Side-chain substitutions in a minibinder against a RelE/StbE family toxin

The target was a bacterial RelE/StbE family addiction module toxin: MKIVFSEKAEKQFLKLDHPIQKQIQKFVKRLEQTKNPRETGKMLVGNLLGFWRYRVGDYRLICRIQDKELVIIVVEVGHRRKVYASR

The starting design was a 71-residue minibinder: MVEILKGMLRDLKNGNFSLKDAMSRAATLLNMTRRELDRAAAEGEKISELEDVLSEALIIYADAQEALEAQ

The site on the target combined a nonpolar patch, including L44, V45, F51 and I62, with many basic residues, among them K8, K42, R53, R55, R60, R64, R80 and R81. The binder faced it with helix 2 (including positions 27 to 38) and helix 3 (including positions 51 to 70). All structures and binding effects here were computed, not measured, and may be mistaken. Each trial modified the baseline, meaning the best design so far.

Trial 1 made L54K/D63K/E66Y in helix 3. L54 had grazed target F51, while D63 had formed a salt bridge with target R60, and E66 with target R53, R60 and R80. Predicted binding was far weaker, and the variant could not be placed reliably. Removing two acids and adding a lysine beside these arginines probably spoiled the charge match, though no substitution was isolated.

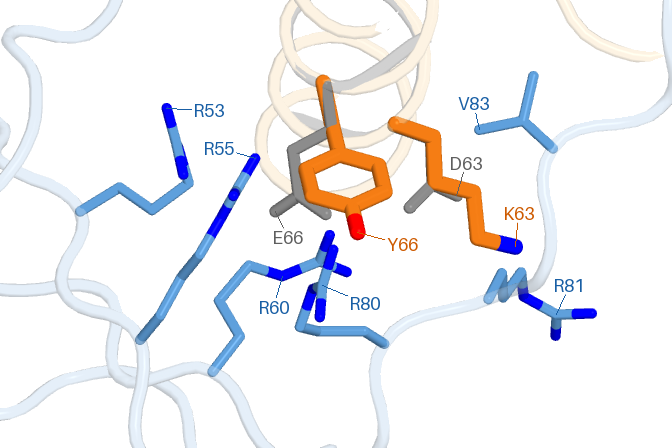
E66Y and D63K laid onto the baseline pose near target R53, R60 and R80, with old side chains gray, new ones orange and target residues blue. Here and below, any dashes link polar atoms that lie close in one sampled model; only those that persist from model to model count as bonds in the text.

Trial 2 tested Y61G/A67Q. Y61 had rested against target L44 and V45 and hydrogen-bonded to the latter's backbone, whereas A67 had no lasting contact. The variant ranked far lower and gave no dependable pose. Glycine leaves nothing to cover that patch and tends to destabilize helices, either of which could have contributed.

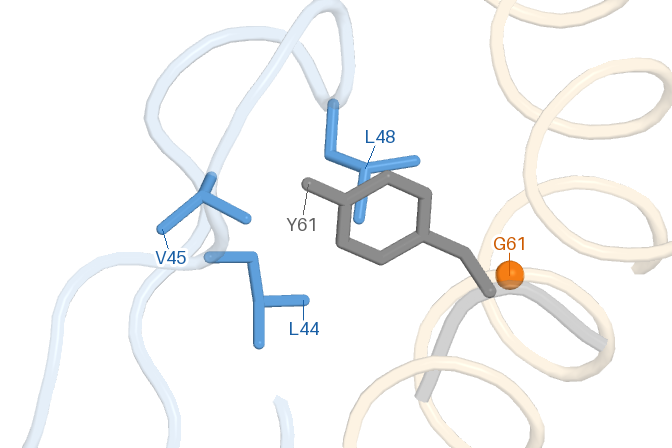
Y61G beside target L44, V45 and L48.

Trial 3 combined A27T/L30F/D63S. On helix 2, A27 had brushed target V45 and L30 had packed against it, while D63 had paired with target R60. Predicted affinity fell sharply, and the binding geometry was uncertain. Loss of the salt bridge was a plausible cause, as was extra bulk on helix 2.

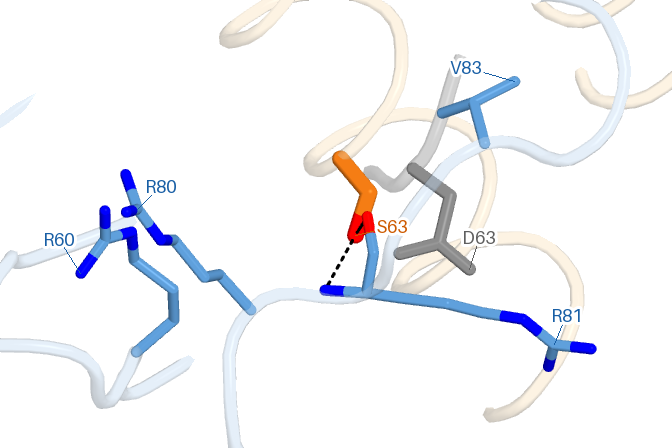
D63S near target R60, R80 and R81.

Trial 4 made D63E alone, lengthening the acid that had bridged to target R60 and lain against target R81. It was predicted to bind worse, with no trustworthy pose. Since the charge was unchanged, the position seemed to need aspartate's shorter reach.

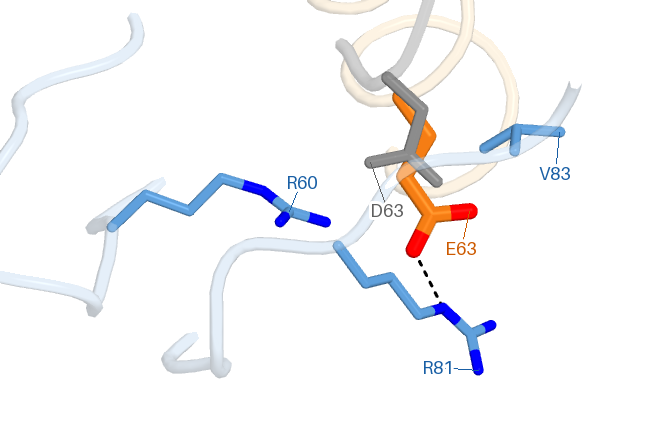
D63E near target R60, R81 and V83.

Trial 5 introduced A57T at a helix 3 position without a stable target contact. Predicted binding was about the same, and the substitution was not kept. Threonine also made no lasting contact, which probably explained the indifference.

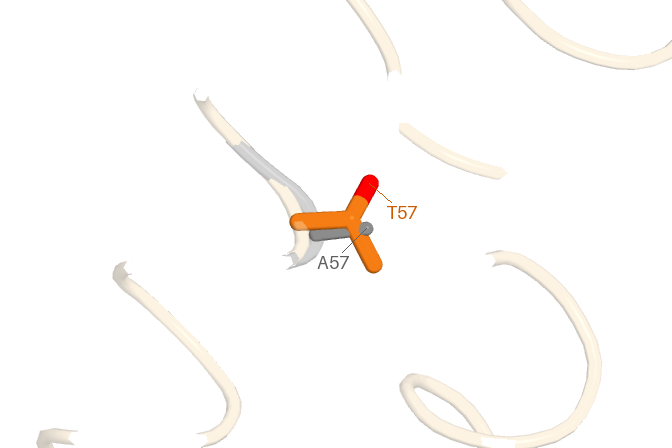
A57T, with no target residue close enough to draw.

Trial 6 made R34T in helix 2. The arginine had packed against target L49 but sat near the like charge of target R64. Predicted binding was far stronger, and this became the baseline. T34 retained the packing, while binder D38 gained a salt bridge to target R64 and binder D52 one to target K8, although binder E69 lost its bridge to target R55. Removing a repulsive charge apparently let a neighboring acid engage the target.

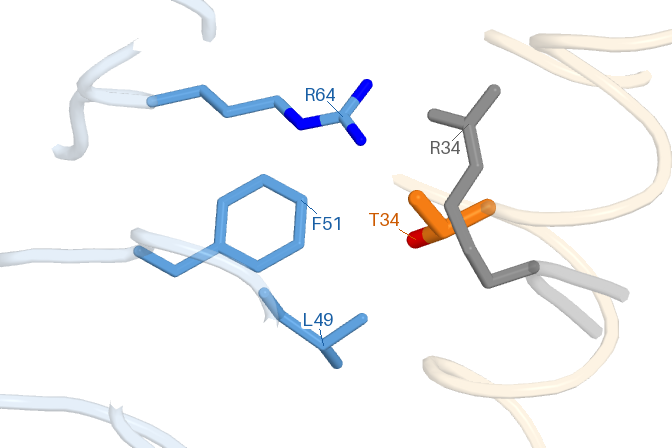
R34T beside target L49, F51 and R64.

Trial 7 tested S55E/Q65W/A70M. S55 had touched target K8, Q65 had hydrogen-bonded to target R53 and the target M43 backbone, and A70 had skimmed target V83. The predicted effect was negative. E55 bridged to target K8, W65 lay across target K42, M43 and L44, and M70 reached target R80. These gains may not have repaid the loss of glutamine's hydrogen bonds and of packing elsewhere.

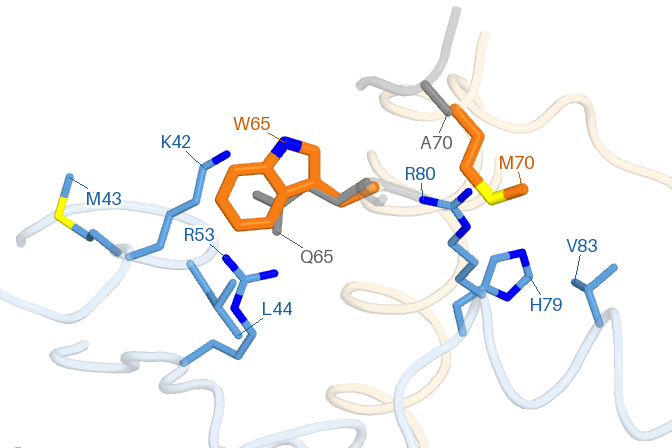
Q65W and A70M near target K42, M43, L44, R53 and R80.

Trial 8 paired A27N/A62F. A27 had lightly touched target V45, and A62 had fitted against target L44 and R60. The design ranked lower. N27 stayed peripheral, while F62 contacted target L44, W52, R53 and I62. The binder shifted, and its L30 and Y61 lost their packing on target V45, suggesting that the ring was too large for the original fit.

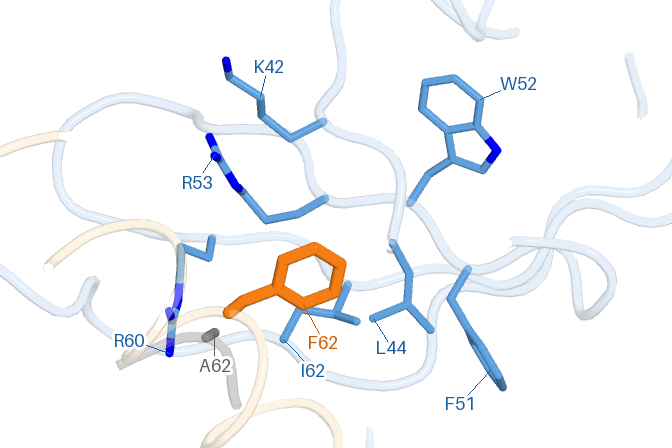
A62F among target L44, W52, R53, R60 and I62.

Trial 9 made I59A/Y61L, replacing the residues that had met target E76 and the target L44 and V45 pair, respectively. Predicted affinity fell steeply. A59 scarcely reached the target, and L61 kept only the contact with target L44. Shortening both side chains probably left helix 3 less well supported.

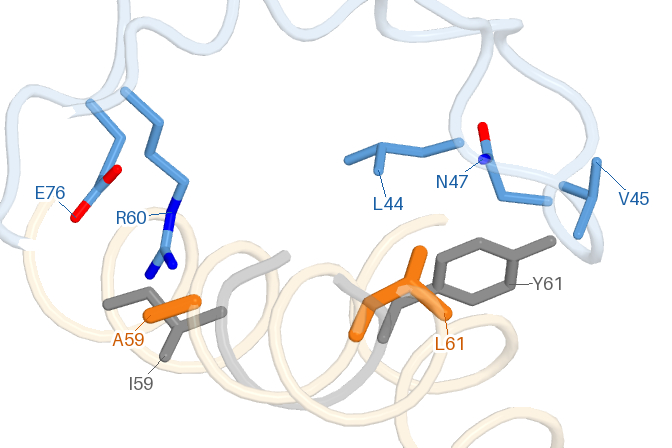
Y61L and I59A near target L44, V45, R60 and E76.

Trial 10 changed only that tyrosine, with Y61T. Predicted binding was weaker. T61 still touched target L44 but lost both the packing and the hydrogen bond at target V45. Other binder residues picked up contacts there, yet direct reach from position 61 appeared to matter.

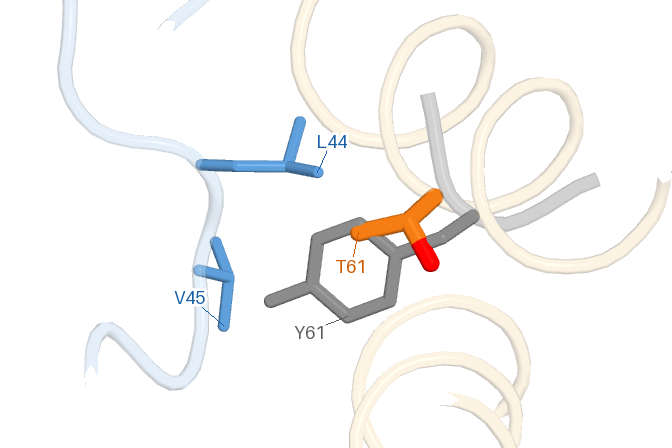
Y61T beside target L44 and V45.

Trial 11 combined L30I/I59R/Y61F. L30 had leaned on target V45, I59 on target E76, and Y61 on target L44 and V45. The variant was predicted to bind better, and all three substitutions were carried forward. I30 added a contact with target F51, R59 made only glancing contacts, and F61 kept the ring's packing without its hydrogen bond. Fuller coverage of the nonpolar patch may have helped, and the tyrosine hydroxyl was dispensable in this combination.

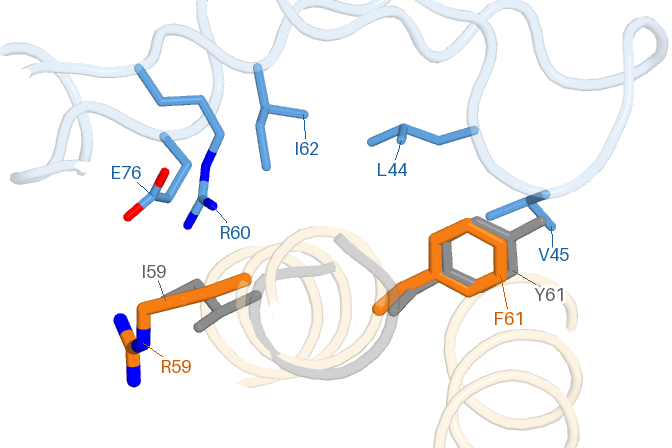
Y61F and I59R near target L44, V45, R60 and E76.

Trial 12 tested E51D/A62S/E69G. E51 had sat near the like charge of target E7, A62 had packed against target L44 and R60, and E69 had bridged to target K42 and R53. The predicted effect was strongly negative. S62 hydrogen-bonded to target R53, but D51 and G69 made no stable contacts, and binder E66 traded target R60 for target R55. The lost E69 bridges and a glycine within the helix were likely costs.

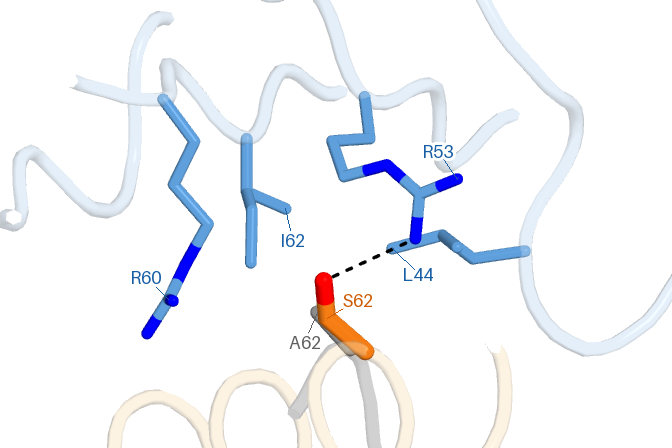
A62S among target L44, R53, R60 and I62.

Trial 13 made D38L, replacing the helix 2 acid paired with target R64. The variant ranked far lower. Leucine found no lasting partner and no other contacts changed, which pointed to this salt bridge as an important anchor.

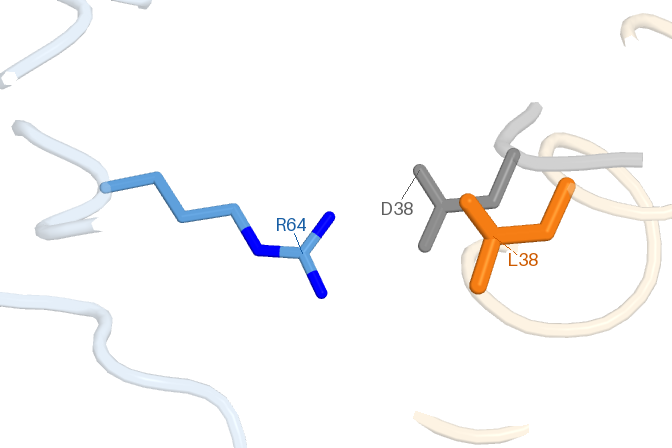
D38L beside target R64.

Trial 14 paired L58A/F61Q. L58 had packed against target F51, I62 and V75, and F61 against target L44 and V45. Predicted affinity rose, making this the new baseline. A58 touched only target I62, while Q61 kept target L44 and restored the hydrogen bond to the target V45 backbone. Binder A27, T34 and E51 gained contacts with target G46, R64 and K8, respectively. The smaller residues may have let both helices settle more favorably, though neither could be credited alone.

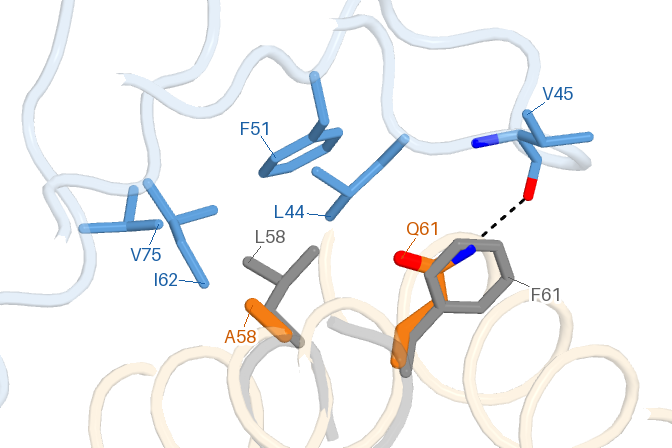
L58A and F61Q near target L44, V45, F51, I62 and V75.

Trial 15 made D38E/R59N/Q65E. D38 had bridged to target R64, R59 had lain against target E76 near target R81, and Q65 had hydrogen-bonded to the target backbone at M43 and V45. Predicted binding was much weaker. In a shifted pose, E38 touched target L49 instead, N59 hydrogen-bonded to target R60 and E76, and E65 bridged to target K42 and R53. The new polar contacts apparently could not replace the helix 2 anchor and the backbone bonds.

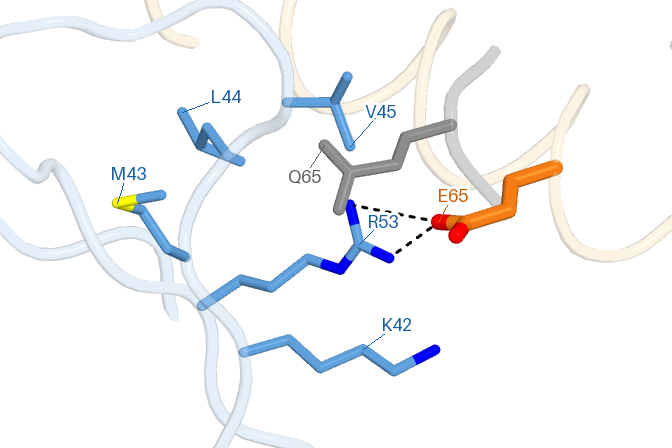
Q65E near target K42, M43, V45 and R53.

Trial 16 tested N31H/E51H/R59N. N31 had skirted the target loop from G46 to L48, E51 had hydrogen-bonded to the target backbone at E7 and K8, and R59 had contacted target E76. The design was predicted to bind far worse. H31 grazed target L49, H51 lay against target S6, and N59 hydrogen-bonded to target R60. Losing the backbone bonds may have hurt, but the contacts did not clearly explain so large a drop.

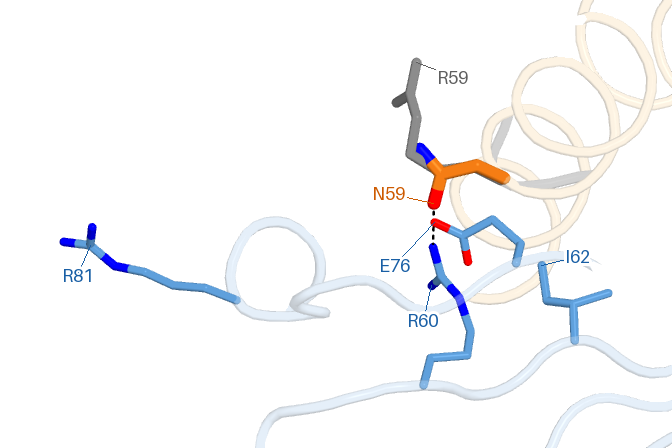
R59N near target R60, E76 and R81.

Trial 17 made E66R, reversing a charge that had paired with target R53, R55, R60 and R80. Predicted affinity fell sharply, and no reliable pose emerged. Repulsion within this arginine cluster was the likely reason.

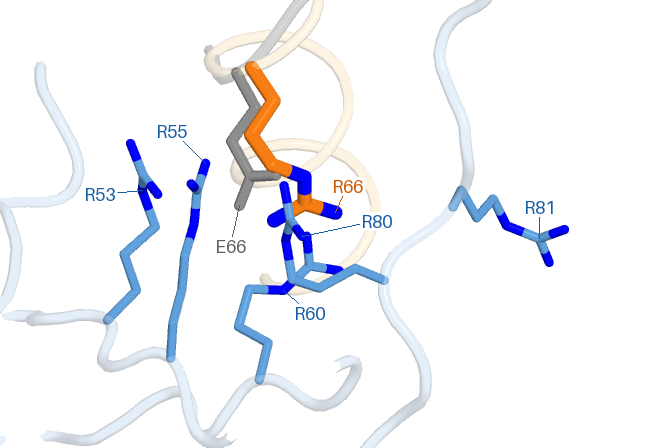
E66R laid onto the baseline pose among target R53, R55, R60 and R80.

Trial 18 combined S55Q/Q61F/Q65F. S55 had touched target K8 and E76 and hydrogen-bonded to target Q12, while both glutamines had bonded to the target's loop backbone. The variant ranked far lower, and its placement was uncertain. Phenylalanine side chains cannot make those bonds, but F61 had served in an earlier baseline, so the other substitutions or the changed surroundings may have mattered more.

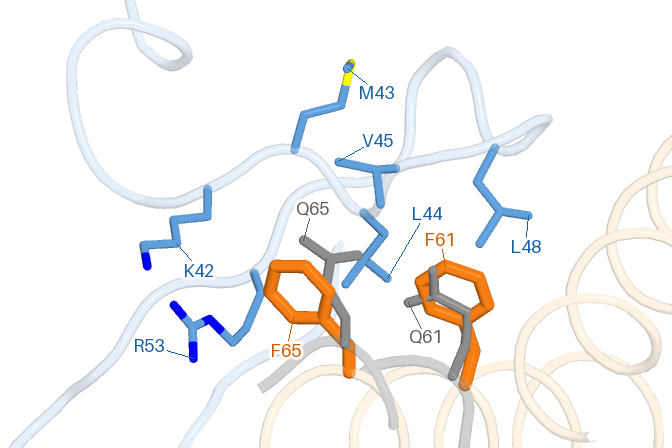
Q65F and Q61F near target M43, L44, V45 and R53.

The best design came from trial 14. It carried L30I/R34T/L58A/I59R/Y61Q relative to the start and ranked far higher than that design.

Its sequence was: MVEILKGMLRDLKNGNFSLKDAMSRAATLINMTTRELDRAAAEGEKISELEDVLSEAARIQADAQEALEAQ

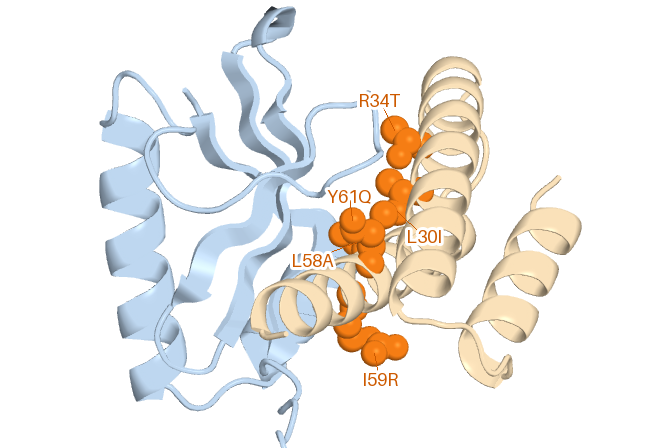
The whole final complex, with the target pale blue, the binder pale orange and side chains that differ from the start as orange spheres.

The predictions favored a binder that met this target's basic residues with well-placed acids: D38 for target R64, D63 for target R60, and E66 for the arginine cluster, each supported by a single-substitution trial. Binder D52 and E69 added further salt bridges. Position 34 did better with a small neutral side chain than with arginine. Over the nonpolar patch, the favored design used I30 and L54, with compact alanines at 58 and 62. Position 61 suited a side chain reaching both target L44 and V45, whether aromatic or glutamine, and position 65 suited glutamine bonded to the target backbone.

The predictions argued against positive charge at 34 or 66, removing the acid at 38, and even lengthening the acid at 63. Less certainly, because they came with other substitutions, bulky rings at 62 or 65 and glycines in helix 3 were also disfavored.